# Side-chain swaps in a minibinder for a Methylobacterium Tat pathway signal protein

The starting design is an 86-residue minibinder that meets its target, a Tat pathway signal protein from Methylobacterium, mainly through its strands. The target sequence may cover just one domain.

Target: MRRAVLAGTLTLAIAGSASALPGRIPTFEKVAFAGRTLRVASLSALDQACQSLGPLAISLIDVPHAGRVTVEHGRDYPNFSALNTRSRCNTRKVPSTVILYTPAPGYTGSDEFAIEIVGPHGNVGRARYEISVR

Starting design: MIAEIRVFDSKSGKEITVDLKALSKDILEATFTHKGKKVTVEINVKSSKESVLRKVLSKLRKKGFKDADVEVVKDKNGFLFVYIEL

Predicted complex (target, then binder):
């Protein structure tokens, strides 16, 4: 019996359909520094025993204008809310899907991108990031 | 609308339909049915994420969803996203 719980800085619910109502995409602000790669988010899918269900599939739905998004698979701490039954998993590093943003050389100013996240059951979440490069 | 509420069956990942009703400019009523149990919860969109999370989770547990989980996100514009796993 498989249970899928997405963890991390972005707990997006799984979108099971292209519903007639456009889903609002949560939008987050991030600050990057010229010449440096920013860790935008770390995402994980864990069962109730804090075991990884595998990496998340990430697609860009809006590409940045002045930077590059890369995806790495590494280890990081989950960020479940304290009342979530998986919050006890927050104290240890787990296999994670990490979203990175690197501004173009010499760029300062605004940028943005959006991702689609596909979880273990094929469910879909989305997030938008507005980047200030300083 | 300044909040979105999404409900999922944790075993299948299937999304459950939520009926939203504005009770006032700041209060939403969310209604959904899972395993024959009808849940109605009021969400004040001006409340903190922690207050919303606590209130929703408490209601779910009282309705017998003891393994339910809730996450609440506010984006840069203050829009609430409430994710419920049953």

The binder's Val73, Asp75, Lys76 and Phe81 lie along the target stretch from Arg24 to Glu29. Its first strand reaches target Ala13 to Ala15, its first helix covers target Leu83, and its Asp69 bonds to target Thr85 and Arg86.

All structures and binding effects here are computed, and none is measured. Every swap is in the binder, and each variant is compared with the best design so far.

## 1. p.Tyr83Val

What does p.Tyr83Val do in the sixth strand?

It is predicted to be tolerated. Tyrosine rests against target Leu12 and Ala13, while the smaller valine only grazes Leu12, and binder Lys11 loses touch with target Met1. These contacts seem to contribute little. The starting design stays.

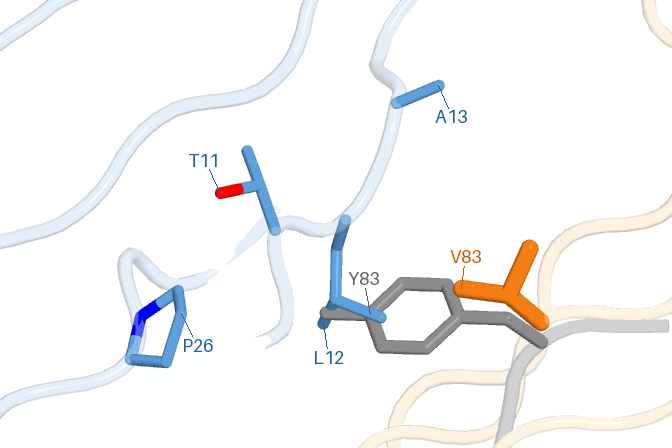
The p.Tyr83Val swap near target Leu12 and Ala13, with the old side chain gray, the new one orange and target residues blue. Here and below, any dashes link polar atoms that lie close in one sampled model; the text counts only contacts that most of the models share.

## 2. p.Lys11Phe/p.Lys76Pro

How do the loop swaps p.Lys11Phe/p.Lys76Pro fare?

The predicted effect is negative, and the variant cannot be placed reliably. Lys11 had touched target Met1, while Lys76 had a backbone hydrogen bond with target Thr27 and salt bridges to Glu29 and Glu130. Proline lacks both a charge and a backbone NH, making it a plausible but unproven cause.

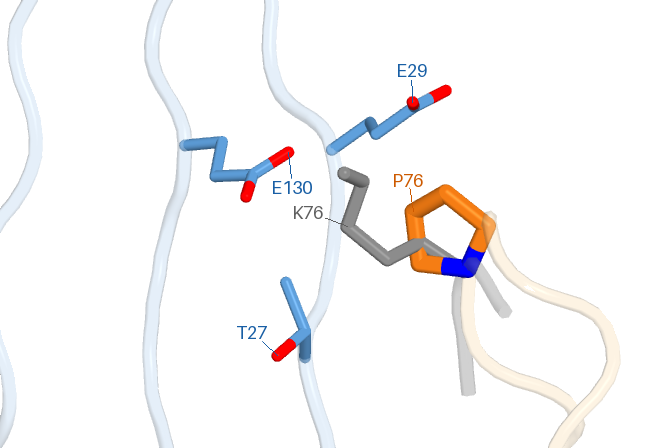
The p.Lys76Pro swap with target Thr27, Glu29 and Glu130.

## 3. p.Asp75Ile/p.Phe81Tyr

What follows from p.Asp75Ile/p.Phe81Tyr, in the fifth and sixth strands?

A large predicted loss follows, with no dependable binding position. Asp75 had hydrogen-bonded to the backbone of target Thr27, which an isoleucine side chain cannot do. Tyrosine adds a hydroxyl to the ring that lay against target Arg24, Ile25 and Pro26. Either swap could be responsible.

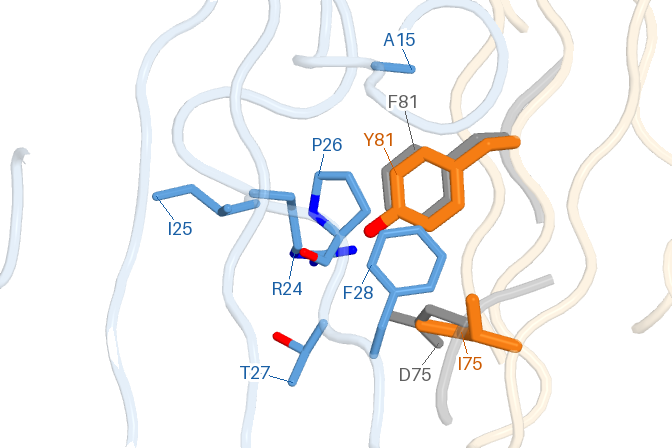
The p.Asp75Ile/p.Phe81Tyr swaps with target Arg24 through Phe28.

## 4. p.Phe81Gln

How does p.Phe81Gln affect the design?

It is expected to help. Of the ring's partners, target Arg24, Ile25 and Pro26, glutamine keeps only Pro26. The binder shifts, gaining a salt bridge from its Glu85 to target Arg86 while losing the contacts of Lys11 with target Met1 and Arg54 with target Leu83. The benefit may come from this repositioning. The variant becomes the best design so far.

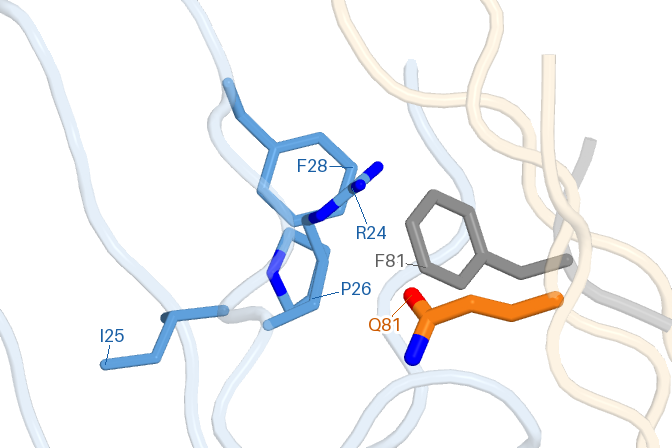
The p.Phe81Gln swap with target Arg24, Ile25, Pro26 and Phe28.

## 5. p.Glu15Ala

What happens with the loop swap p.Glu15Ala?

It is predicted to be very damaging, and the modelled complex becomes uncertain. Glu15 has no lasting target contact at this stage, so the contacts do not explain the result. Its length or charge might support the binder's own loop.

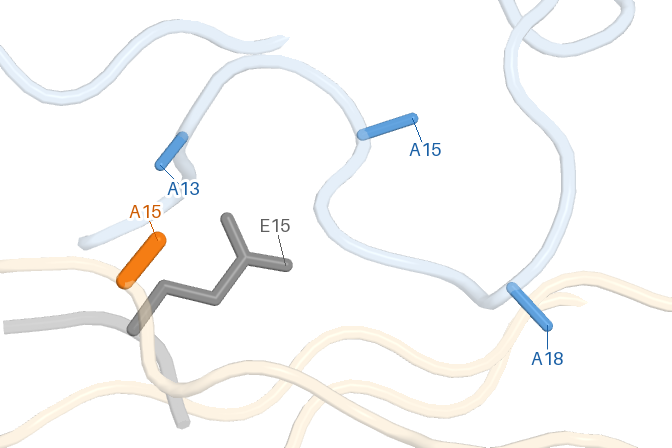
The p.Glu15Ala swap near target Ala13, Ala15 and Ala18.

## 6. p.Leu20Val/p.Tyr83Ser

Where does p.Leu20Val/p.Tyr83Ser leave the design?

The predicted effect is strongly negative. Position 20, in the second strand, has no stable target contact with either side chain. Tyr83 only brushes target Ile14, serine loses even that, and the binder moves. So little lost contact hardly explains the outcome, though shrinking both side chains may loosen the binder's fold.

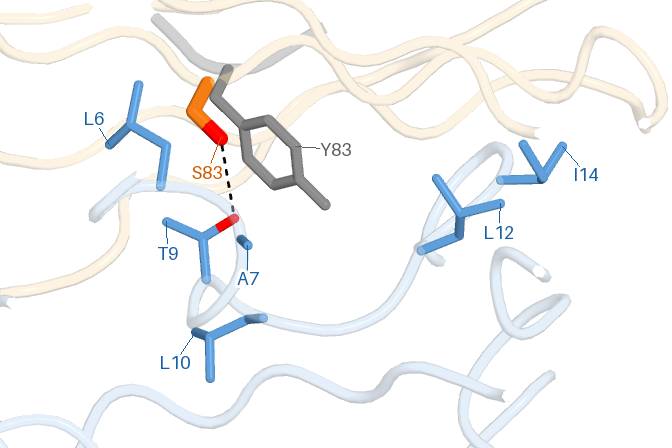
The p.Tyr83Ser swap near target Leu10, Leu12 and Ile14.

## 7. p.Tyr83Phe/p.Glu85Arg

What comes of p.Tyr83Phe/p.Glu85Arg in the sixth strand?

The pair is expected to hurt badly, and no trustworthy arrangement emerges. Phenylalanine removes the hydroxyl from a residue that just reached target Ile14. Arginine replaces the acid that paired with target Arg86. Repulsion there is a reasonable guess, although the swaps are not tested apart.

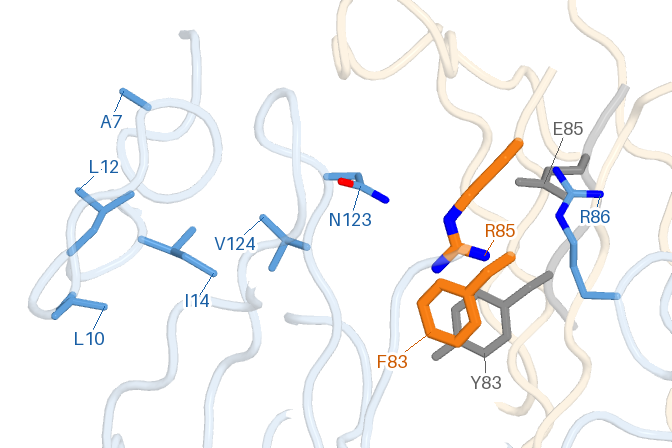
The p.Tyr83Phe/p.Glu85Arg swaps near target Leu12, Ile14 and Arg86.

## 8. p.Arg6Gln/p.Glu71Gln

How does the design respond to p.Arg6Gln/p.Glu71Gln?

There is a large predicted loss, and the binder's placement is unclear. In the first strand, Arg6 had hydrogen-bonded to the backbone of target Ala15. In the fifth, Glu71 had bonded to target Ser81 and Asn84. Glutamine is polar but uncharged, shorter than arginine and a weaker acceptor than glutamate, so either site could suffer.

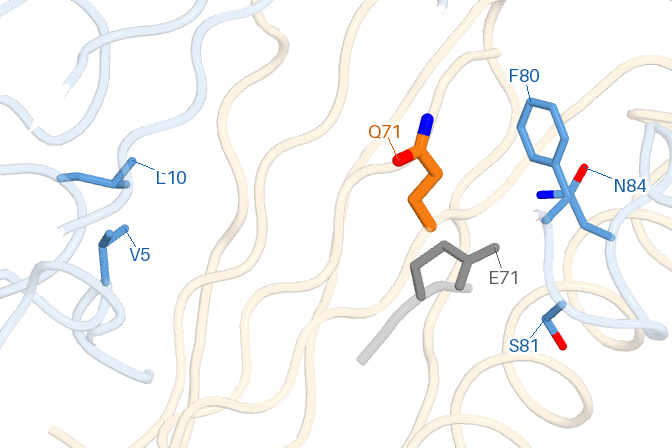
The p.Glu71Gln swap with target Phe80, Ser81 and Asn84.

## 9. p.Leu53Glu

What is the effect of p.Leu53Glu in the first helix?

The swap is predicted to be damaging. Leucine sits against target Leu83, whereas glutamate hydrogen-bonds to target Ser81. As the binder shifts, its Leu57 also leaves Leu83, and its Gly13 loses a backbone bond to target Asn123. The new polar contact apparently cannot replace the hydrophobic cover over Leu83.

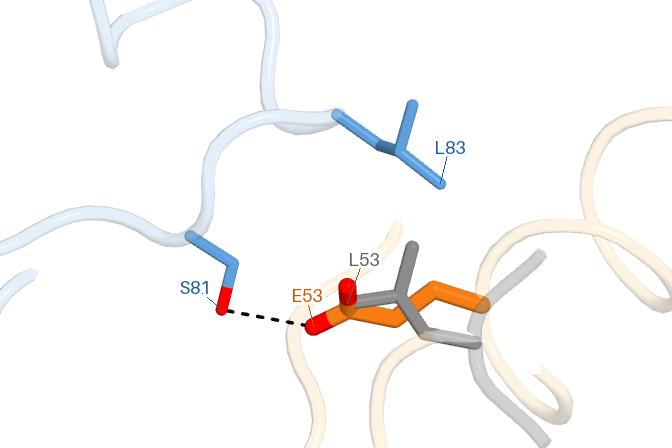
The p.Leu53Glu swap with target Ser81 and Leu83.

## 10. p.Arg6Trp/p.Glu15Val

Does p.Arg6Trp/p.Glu15Val change the prediction?

Its predicted effect is sharply negative, with no well-defined complex. A bulky ring replaces the flexible arginine that bonded to the backbone of target Ala15. Valine replaces Glu15, which has no persistent target contact. Since removing that glutamate was costly alone, tryptophan cannot be singled out.

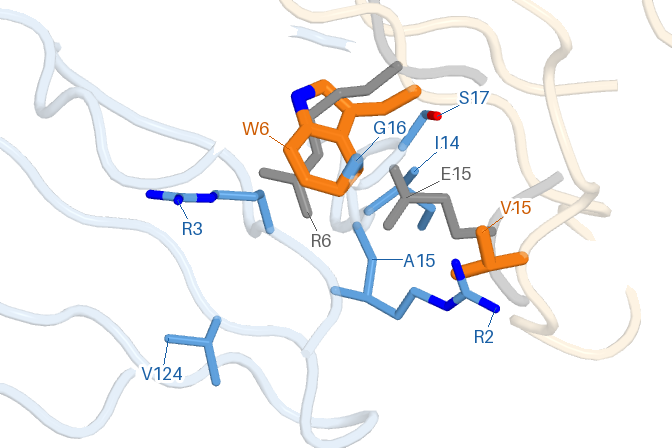
The p.Arg6Trp/p.Glu15Val swaps near target Ile14 through Ser17 and Val124.

## 11. p.Arg54Glu

How does the helix swap p.Arg54Glu turn out?

It brings a large predicted loss. Arginine only skims target Leu83, and glutamate makes fuller contact with it. The binder moves, gaining a backbone bond from Val70 to target Asn84 and losing the one from Gly13 to target Asn123. The contacts do not clearly account for the loss, though the reversed charge may favor a poorer position.

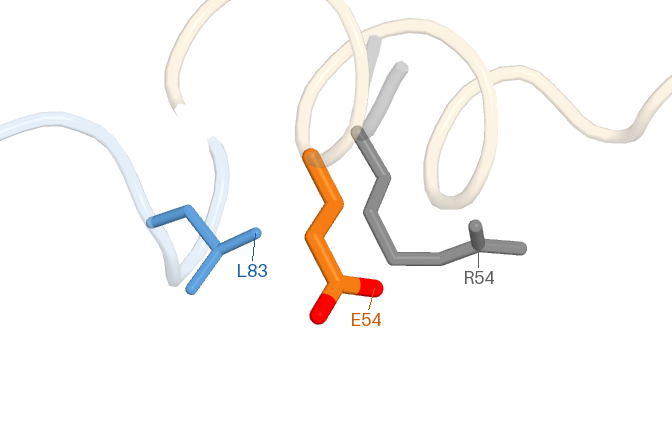
The p.Arg54Glu swap beside target Leu83.

## 12. p.Asp67Asn/p.Gln81Phe

What does p.Asp67Asn/p.Gln81Phe do?

It is predicted to be advantageous. Loop position 67 lightly touches target Thr85 both before and after. The restored phenylalanine extends contact from target Pro26 to Arg24 and Ile25, and the binder shifts so that its Glu4 bonds to the backbone of Arg24.

This variant is now the best design so far. It differs from the start only by Asn67, which suggests that the neutral amide helps, though its contacts do not show how.

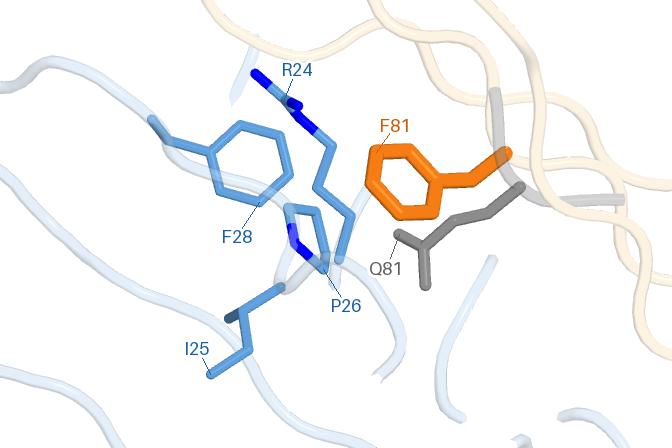
The p.Gln81Phe swap with target Arg24, Ile25, Pro26 and Phe28.

## 13. p.Lys76Asn

What results from the loop swap p.Lys76Asn?

It is expected to hurt greatly. Asparagine keeps the backbone bond with target Thr27 and still touches Glu29, but the salt bridges to target Glu29 and Glu130 give way to a hydrogen bond with Glu130. Binder Leu57 also loses contact with target Leu83. This acidic patch appears to need a long, positively charged partner.

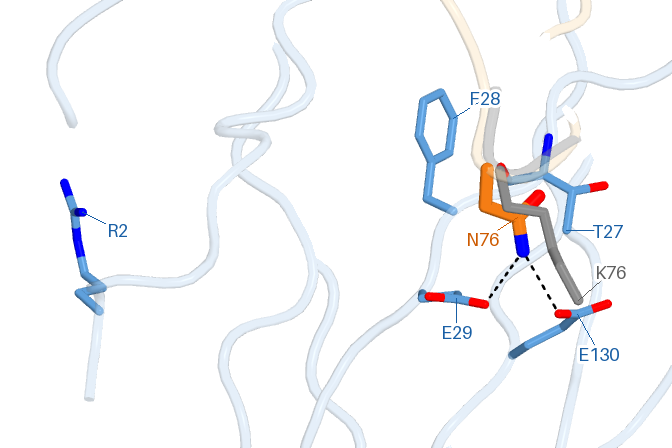
The p.Lys76Asn swap with target Thr27, Glu29 and Glu130.

## 14. p.Ser10Arg/p.Phe79Asp

How does p.Ser10Arg/p.Phe79Asp compare?

It gives a predicted gain. At loop position 10, where serine had no regular partner, arginine reaches target Gln48, despite nearing the like-charged Arg86. In the sixth strand, Asp79 gives up phenylalanine's contact with target Arg24, and binder Glu4 loses its bond there too.

Meanwhile, binder Phe8 and Glu15 settle against target Ala15, and Ser12 gains a backbone bond to target His121. Better seating of this region may explain the gain, but neither swap is isolated. Both are carried forward.

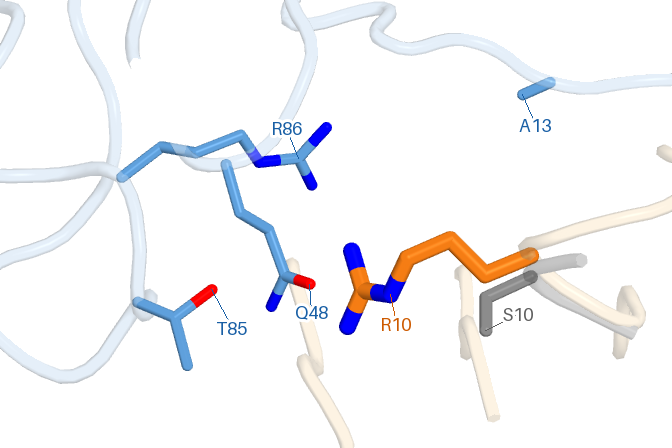
The p.Ser10Arg swap with target Gln48, Thr85 and Arg86.

## 15. p.Lys11Glu/p.Phe81Trp

What is the outcome of p.Lys11Glu/p.Phe81Trp?

The predicted effect is about neutral. Position 11 trades a faint contact with target His121 for faint ones with Met1 and Arg2. Tryptophan covers target Arg24, Ile25 and Pro26 as phenylalanine does, suggesting room for a larger ring. The binder shifts, bringing Arg54 onto target Leu83 and taking Phe8 and Glu15 off target Ala15. The best design so far is unchanged.

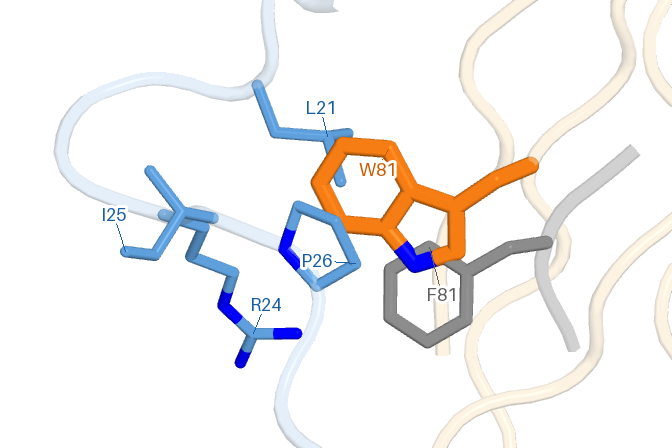
The p.Phe81Trp swap with target Arg24, Ile25 and Pro26.

## 16. p.Arg10Ser/p.Asn67Asp

What happens when p.Arg10Ser/p.Asn67Asp restores two starting residues?

The result is a predicted loss. Serine gives up arginine's contact with target Gln48 and only grazes target His121. Aspartate keeps asparagine's light touch on target Thr85 but not on Gln48, and binder Asp69 loses its salt bridge to target Arg86. At least one of Arg10 and Asn67 therefore seems useful.

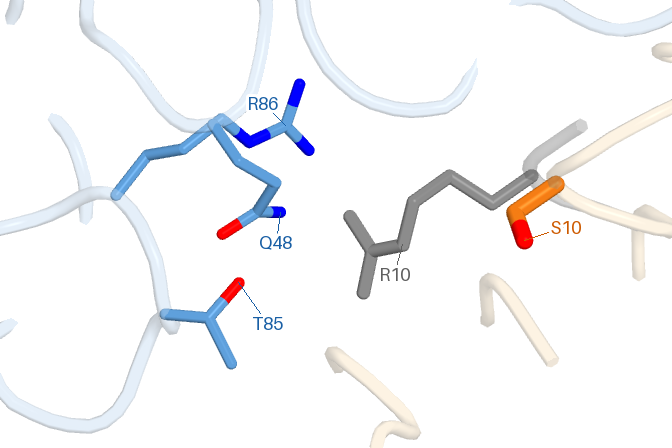
The p.Arg10Ser swap with target Gln48, Thr85 and Arg86.

## 17. p.Glu15Asp/p.Asn77Leu

How do the loop swaps p.Glu15Asp/p.Asn77Leu perform?

They are predicted to be severely damaging. The shorter Asp15 loses glutamate's contact with target Ala15, and binder Ser12 loses its bond to target His121. Leu77 brushes target Arg24, where asparagine had no lasting contact. Binder Asp75 gains a salt bridge to Arg24 and Asp79 also meets it, but these evidently do not compensate. Shortening Glu15 is a likely contributor, although Leu77 may share the blame.

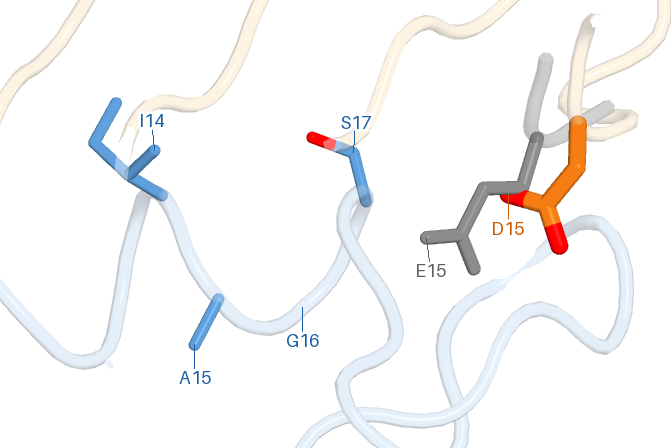
The p.Glu15Asp swap with target Ile14, Ala15, Gly16 and Ser17.

## The final design and what the target favors

The best design overall is variant 14, which carries p.Ser10Arg/p.Asp67Asn/p.Phe79Asp relative to the start. It is predicted to bind far better than the starting design, with a confidently modelled interface.

Final design: MIAEIRVFDRKSGKEITVDLKALSKDILEATFTHKGKKVTVEINVKSSKESVLRKVLSKLRKKGFKNADVEVVKDKNGDLFVYIEL

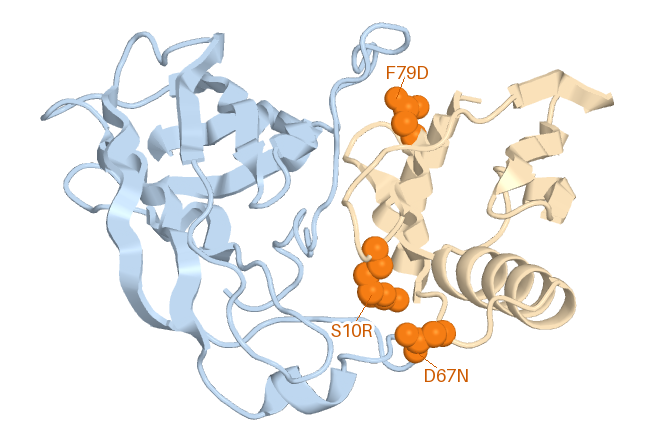
The whole final complex, with the target pale blue, the binder pale orange and side chains that differ from the start shown as orange spheres.

The predictions favor a long, positive side chain at binder position 76, beside target Glu29 and Glu130, and hydrophobic residues at 53 and 57 over target Leu83. They also favor glutamate at 15, since every variant replacing it suffers a large predicted loss. Position 81, against target Arg24 to Pro26, is more permissive: phenylalanine serves, tryptophan is tolerated in a paired swap, and glutamine improves on the start.

A polar network completes the modelled interface. Binder Arg6 bonds to the backbone of target Ala15 and Val124, Glu71 to target Ser81 and Asn84, and Asp75 to target Thr27, while Asp69 and Glu85 pair with target Arg86. These look worth keeping, as do Arg10 and Asn67, though none is swapped alone. Binder Phe8 and Val73 add nonpolar contact with target Ala13 to Ala15 and Phe28, respectively.

The predictions argue against acids at binder positions 53 and 54, removing the charge at 76, and trimming Glu15. They also warn against assuming that a new contact is a gain, or that a residue with no target contact is free to change.